Minibinder design against a Pseudomonadaceae DUF2513 domain-containing protein

Target sequence: MDLQIDDFYKDAAGGLLMLYQAFPRKVSLYVEDLIGREEPDEFGLPSKRHQGCLGALLWLAEEGYLRYESTIHFQALDQAVLTEKGFVRLSRAVPGQIADDLSLPPSVLRIQASLAHQLREALKRANSERIAQLARLMFESQSGAPQHPSLHGQAT

Starting binder sequence: SLLDERVIRENKKLLEKGFERALDILRNQAKYLGLDEKKGEEKAKEYKKEKIEIFAKSEDPKEKFKENLSEFMEVFFSPVN

Predicted starting complex, target first:
């Protein structure tokens, strides 16, 4: 079932991380900075790869992970910045990621356990499966505290 | 400056392809921007009808299309929908 989904996760992750590094500064988020230069077609229109990346960034905005003021043609989101939702979720620790006590300071260990750090490492290694796994953790709705049946079931 | 009618006809075919490709892209992006792509497409098709006649008579219709792509996008995304 290999679709364009791997590209979507990579593009979304790359966009989120560029904004995370700049947070809270607003920046122009260029597709070319995420996927490299793609040659336009004979009509000057963007490639499907480029269109897909821009679509992923627009989806992130629609889902409330980032804000932007305008688009720059097909090239970029202008004045883009993470929302609180986007920033907070990227800052979360990935469950089960850090198991052992290292000699590193606690603040460094917290950064290394963060979703942002783990996602950046996965992107560096081009580990598509790991990128998708981490992105899905980010996009999952907040699972509320599990409802304990004894608290609810007895009330009926 | 005046082109053969057969060349103009072939240029129109080429430009139809270019405009249809551009419309496919713009419709997809309009969904993410919360815009009514039908109204944008209506305005863009009107623009296309006019400009194909002009661009097809140029010496380089592909270059003419590229030079005017930004204007085409502005027509599609016009706030006066």
């Amino acid at each position: 079932m290999d679709l364009q989904i791997d590209d979507f996760y990579k593009d979304a992750a790359g966009g989120l991380l560029m904004l995370y590094q700049a947070f809270p500064r607003k920046v122009s988020l260029y597709v070319e900075d995420l996927i490299g230069r793609e040659e336009p077609d004979e009509f000057g229109l963007p490639s499907k790869r480029h269109q897909g990346c821009l679509g992923a960034l627009l989806w992130l905005a629609e889902e409330g992970y980032l804000r932007y003021e305008s688009t720059i043609h097909f090239q970029a989101l202008d004045q883009a910045v993470l929302t609180e939702k986007g920033f907070v979720r990227l800052s979360r620790a990935v469950p089960g990621q850090i198991a052992d006590d290292l000699s590193l300071p606690p603040s460094v260990l917290r950064i290394q356990a963060s979703l942002a750090h783990q996602l950046r490492e996965a992107l560096k290694r081009a580990n598509s499966e790991r990128i998708a796994q981490l992105a899905r953790l980010m996009f999952e709705s907040q699972s509320g505290a599990p409802q304990h049946p004894s608290l609810h079931g007895q009330a009926t | 400056s005046l082109l053969d009618e057969r060349v103009i006809r072939e240029n129109k075919k080429l430009l139809e392809k270019g405009f249809e490709r551009a419309l496919d892209i713009l419709r997809n992006q309009a969904k993410y921007l919360g815009l009514d792509e039908k109204k944008g497409e209506e305005k863009a098709k009107e623009y296309k009808k006019e400009k194909i006649e002009i661009f097809a008579k140029s010496e380089d219709p592909k270059e003419k299309f590229k030079e005017n792509l930004s204007e085409f996008m502005e027509v599609f995304f016009s706030p006066v929908n």

All structures and effects on binding described here are predicted by computation, and none has been measured.

1. M73Q replaces a methionine in the binder's third helix that rests against target H73 and F74. The variant scores below the starting design and has no reliable pose. A polar amide probably suits this aromatic patch less well than methionine does.

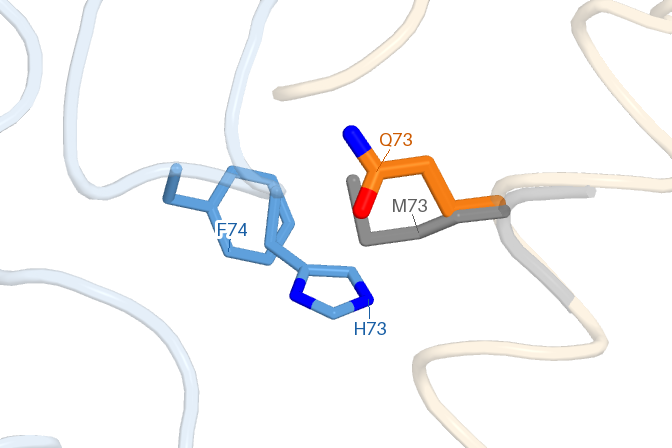
M73Q laid onto the earlier pose beside target H73 and F74, with the old side chain gray, the new one orange and target residues blue. Dashes in these pictures mark polar contacts in a single prediction; only those that persist from model to model count as bonds in the text.

2. D60E lengthens a binder loop residue that has no lasting target contact. It is predicted to diminish binding. The pose becomes uncertain, which the contacts do not explain.

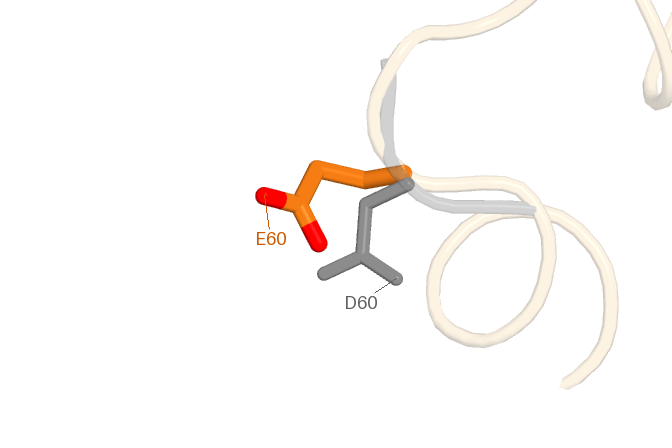
D60E laid onto the earlier pose, with no target residue close enough to draw.

3. L33F changes a leucine in the binder's first helix that touches target Y68. This variant scores below the starting design and cannot be placed with confidence. The larger, stiffer side chain may fit poorly in this setting.

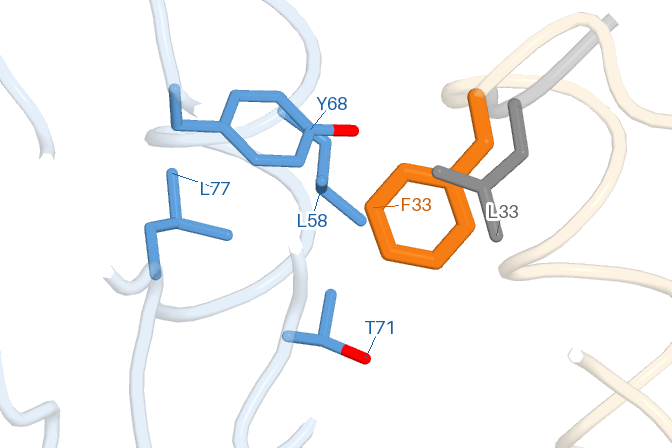
L33F with target L58, Y68, T71 and L77.

4. Q29K puts a positive charge on the first helix, where glutamine lies against target F74. The replacement is predicted to diminish binding. No dependable pose emerges, perhaps because a charge is costly to bury beside that nonpolar ring.

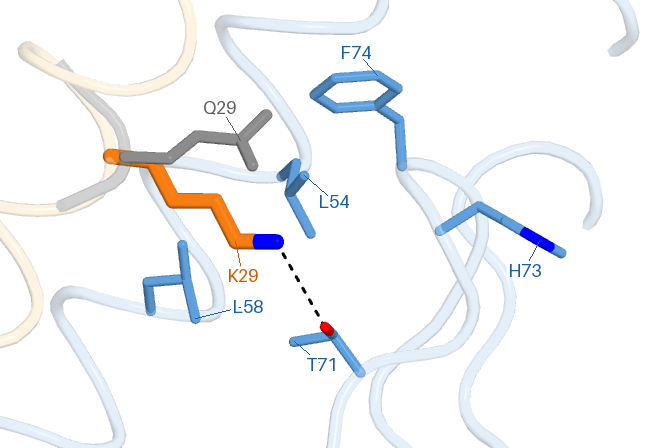
Q29K with target L54, L58, T71, H73 and F74.

5. F65Y adds a hydroxyl to a third-helix ring that contacts target F43. The variant scores far below the starting design, and its placement is uncertain. The hydroxyl may be buried without a hydrogen-bond partner.

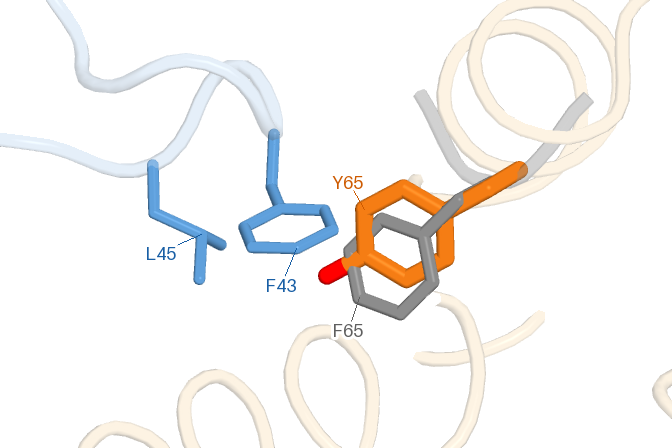
F65Y with target F43 and L45.

6. Q29F, K39E and S70K alter the first, second and third helices, respectively. Binder Q29 touches target F74, binder K39 has no stable contact, and binder S70 only grazes target H73. Together they are predicted to boost binding, and the variant becomes the best design so far. F29 nestles among target Q51, L54, G55, L58 and F74, while the other two new residues make no steady contact. Binder L69 gains target G44, and binder F77 gains target F74. Binder I25 loses target P46, binder M73 loses target H73, and binder K62 loses its salt bridge to target E42. The new ring covering a largely nonpolar patch is a plausible cause, although no variant isolates it.

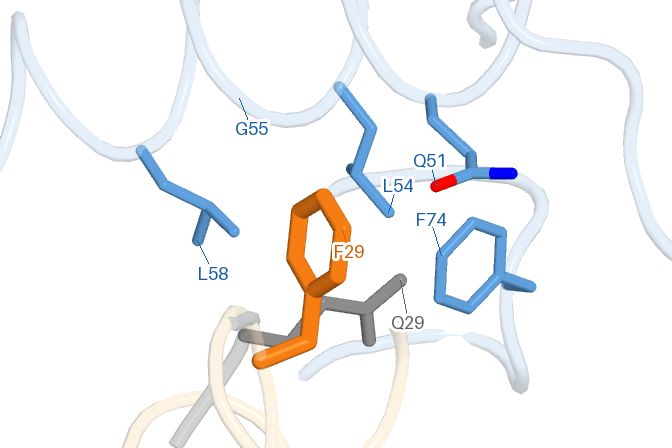
Q29F with target Q51, L54, G55, L58 and F74.

7. Y32N, E71F and P79E come together. Y32, on the first helix, leans on target L58 and E62, while the binder's third-helix E71 and loop P79 lack steady contacts. The variant scores below the best design so far. N32 only brushes the tyrosine's partners, and F71 and E79 stay unengaged. The salt bridge from binder K62 returns, but binder F29, L69 and F77 lose target Q51, G44 and F74, respectively. Asparagine may be too short to stand in for the ring, though the other replacements could contribute.

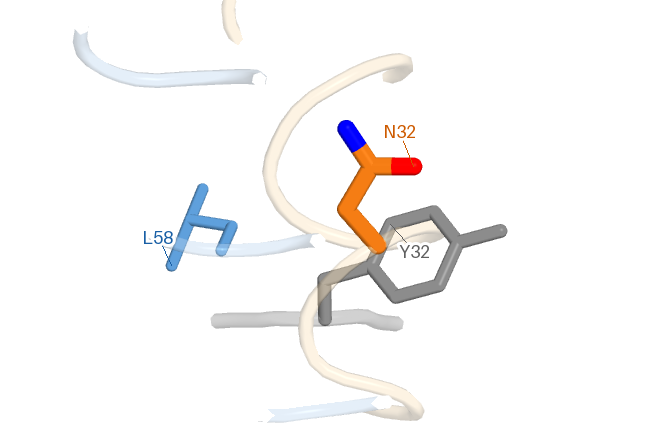
Y32N near target L58, with the old binder laid onto the new pose.

8. L69A trims a third-helix leucine that touches target G44 and L45. It is predicted to boost binding and is carried forward. A69 keeps only the contact with target G44, and binder K66 now reaches target E42. A small side chain may let this target loop settle more comfortably against the helix.

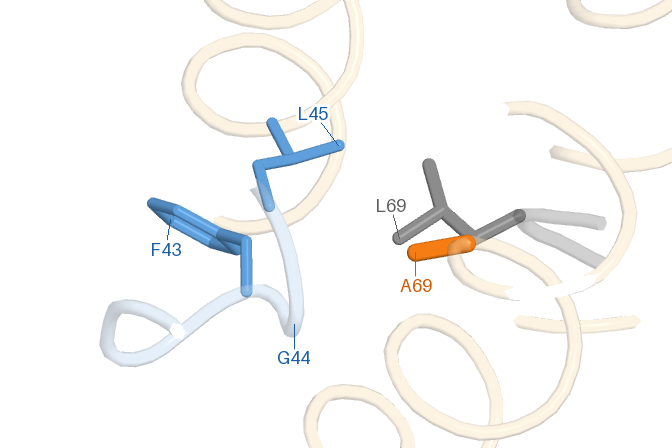
L69A with target F43, G44 and L45.

9. M73Q is tried on the updated binder, whose methionine touches target L45, P46 and F74. The variant scores below the best design so far. Q73 trades those contacts for a hydrogen bond to the backbone of target G44, which apparently does not repay the lost nonpolar packing.

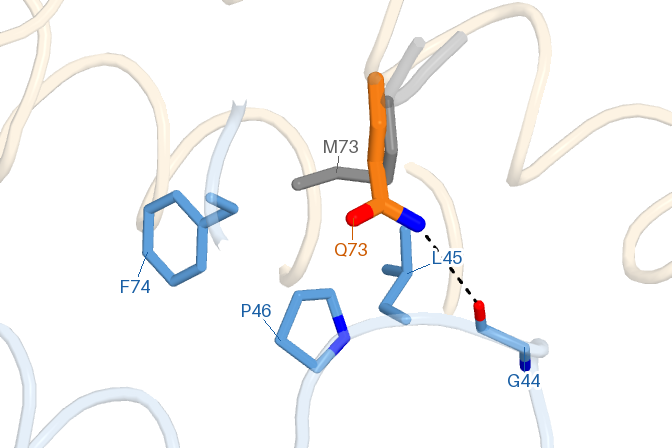
M73Q with target G44, L45, P46 and F74.

10. N81Q lengthens the binder's last residue, which has no persistent target contact. Predicted binding is essentially unchanged, and the replacement is not kept. Q81 also stays free of the target, which likely explains the tie, although a salt bridge appears between binder R21 and target E42.

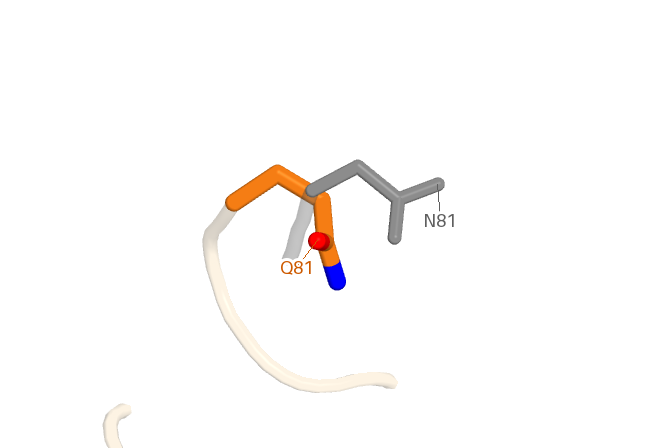
N81Q, with no target residue close enough to draw.

11. L33Y replaces the first-helix leucine that now lies against target T71 and F74. The variant scores above the best design so far and takes its place. Y33 keeps both contacts, adds target H73 and hydrogen-bonds to that residue's backbone. The hydroxyl may be what sets tyrosine apart from phenylalanine here, though L33F was tested on an earlier binder.

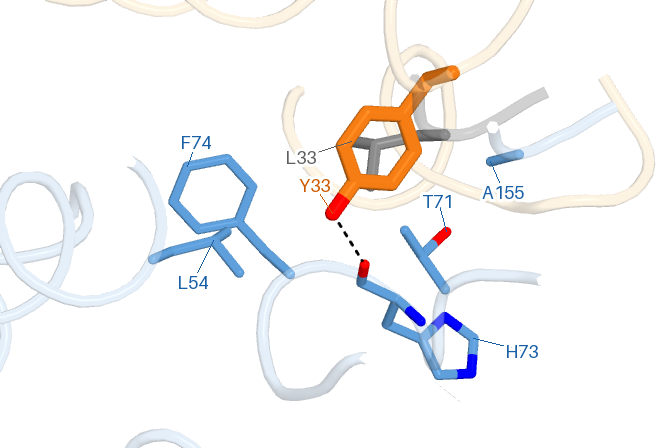
L33Y with target L54, T71, H73, F74 and A155.

12. A22V, I25W and Y33M all fall on the first helix. Binder A22 touches target L45, binder I25 meets target L45, Q51 and F74, and binder Y33 holds target T71, H73 and F74. The combination is predicted to diminish binding sharply and yields no trustworthy pose. Crowding around target L45 and loss of the tyrosine's hydrogen bond are both plausible, and cannot be separated.

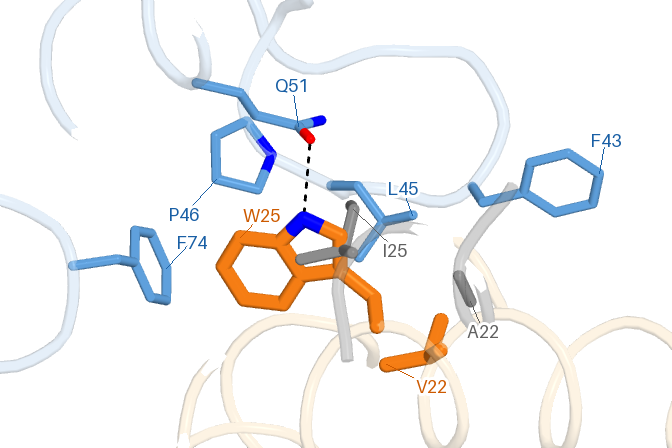
I25W and A22V with target F43, L45, P46, Q51 and F74.

13. K17Y and Y33E on the first helix join F77V on the third. Binder K17 touches target F43, binder Y33 engages target T71, H73 and F74, and binder F77 meets target F74. This variant scores far below the best design so far. Y17 and V77 retain their partners, but E33 makes only a hydrogen bond to target T71, and binder R21 loses target F43. Removing aromatic surface around target F74 may be responsible, though no single replacement can be blamed.

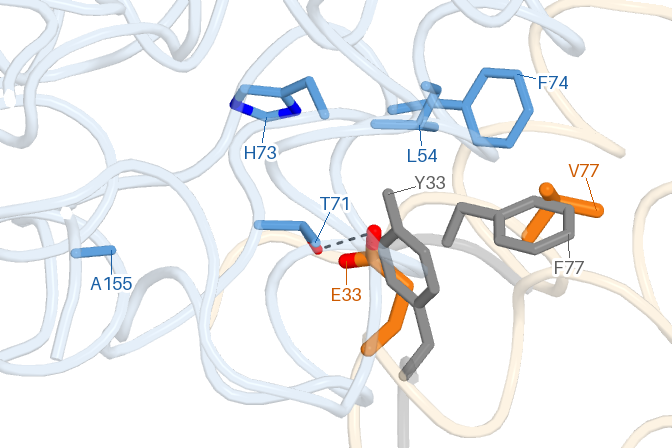
Y33E and F77V with target L54, T71, H73, F74 and A155.

14. G18V adds a branched side chain where a first-helix glycine skims target F43 and L45. It is predicted to diminish binding. Binder V18 and K62 now contact target F43, while binder K17 loses it, suggesting that the extra bulk nudges the ring out of place.

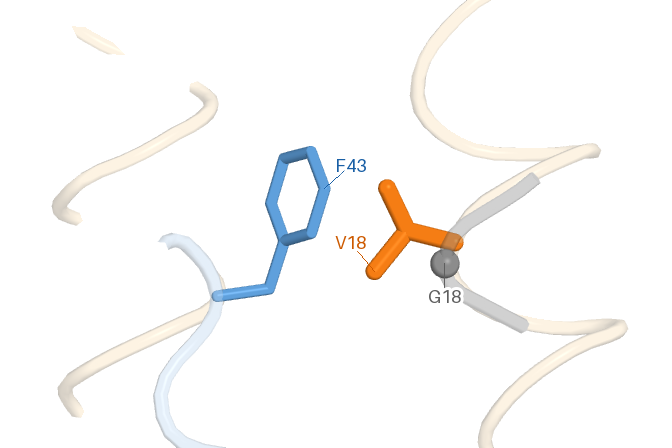
G18V with target F43.

15. K64R changes a third-helix lysine with no stable target contact. The variant scores about level with the best design so far and is set aside. Arginine keeps the charge and likewise finds no partner, so the interface probably changes little.

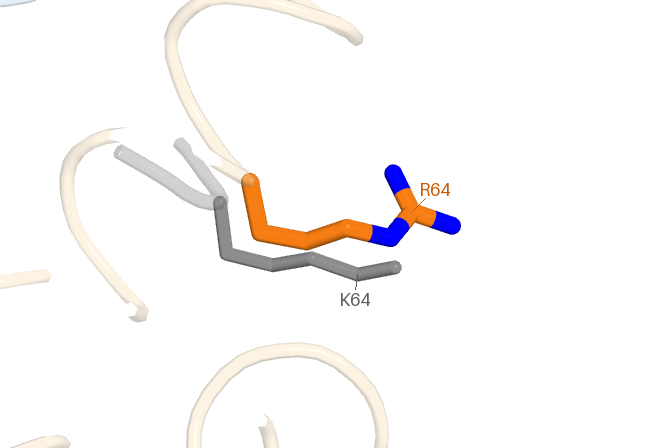
K64R, with no target residue close enough to draw.

16. K31L, F65Y and P79A are combined. The binder's first-helix K31 forms a salt bridge with target E62, its third-helix F65 sits against target F43 and L45, and its loop P79 grazes target T71 and H73. The variant scores far below the best design so far, with no reliable pose. F65Y alone caused a large predicted drop earlier and is the likeliest cause, though removing the salt bridge may add to it.

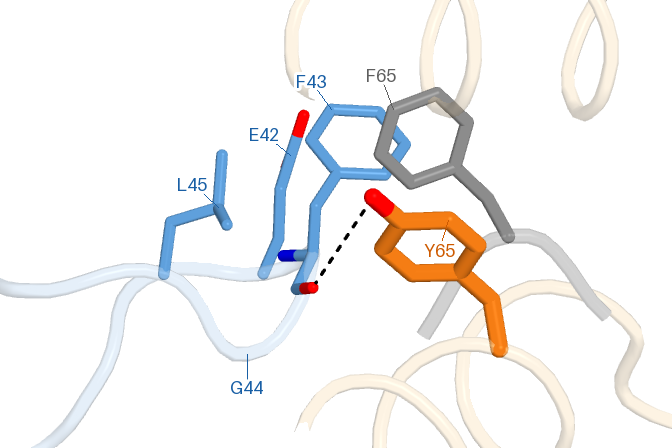
F65Y with target E42, F43, G44 and L45.

The best design overall is variant 11, carrying Q29F, L33Y, K39E, L69A and S70K. It scores far above the starting design, and its interface is modelled with confidence.

Final binder sequence: SLLDERVIRENKKLLEKGFERALDILRNFAKYYGLDEKEGEEKAKEYKKEKIEIFAKSEDPKEKFKENAKEFMEVFFSPVN

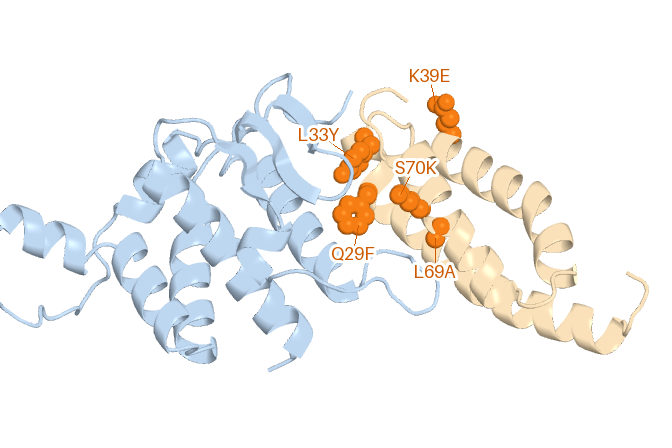
The final complex, with the target pale blue, the binder pale orange and side chains that differ from the start as orange spheres.

The predictions favor a mostly nonpolar face built from the binder's first and third helices. They favor phenylalanine at binder position 29, spanning the target's Q51–L58 helix and F74, and tyrosine at 33, bonding to the backbone of target H73. Binder I25, M73 and F77 supply further hydrophobic packing around target F74, while binder Y32 covers target L58 and hydrogen-bonds to target E62.

Along the target's F43–L45 loop, the predictions favor phenylalanine at binder position 65 and small residues at 18, 69 and possibly 22, with binder L14 and K17 also against target F43. Positively charged binder R21, K31 and K62 pair with target D41, E62 and E42, respectively, though none is tested alone. The predictions disfavor a hydroxyl at binder position 65, lysine at 29, glutamine at 73 and valine at 18. Removing the rings at 32, 33 or 77 also looks risky, on the evidence of combined replacements only.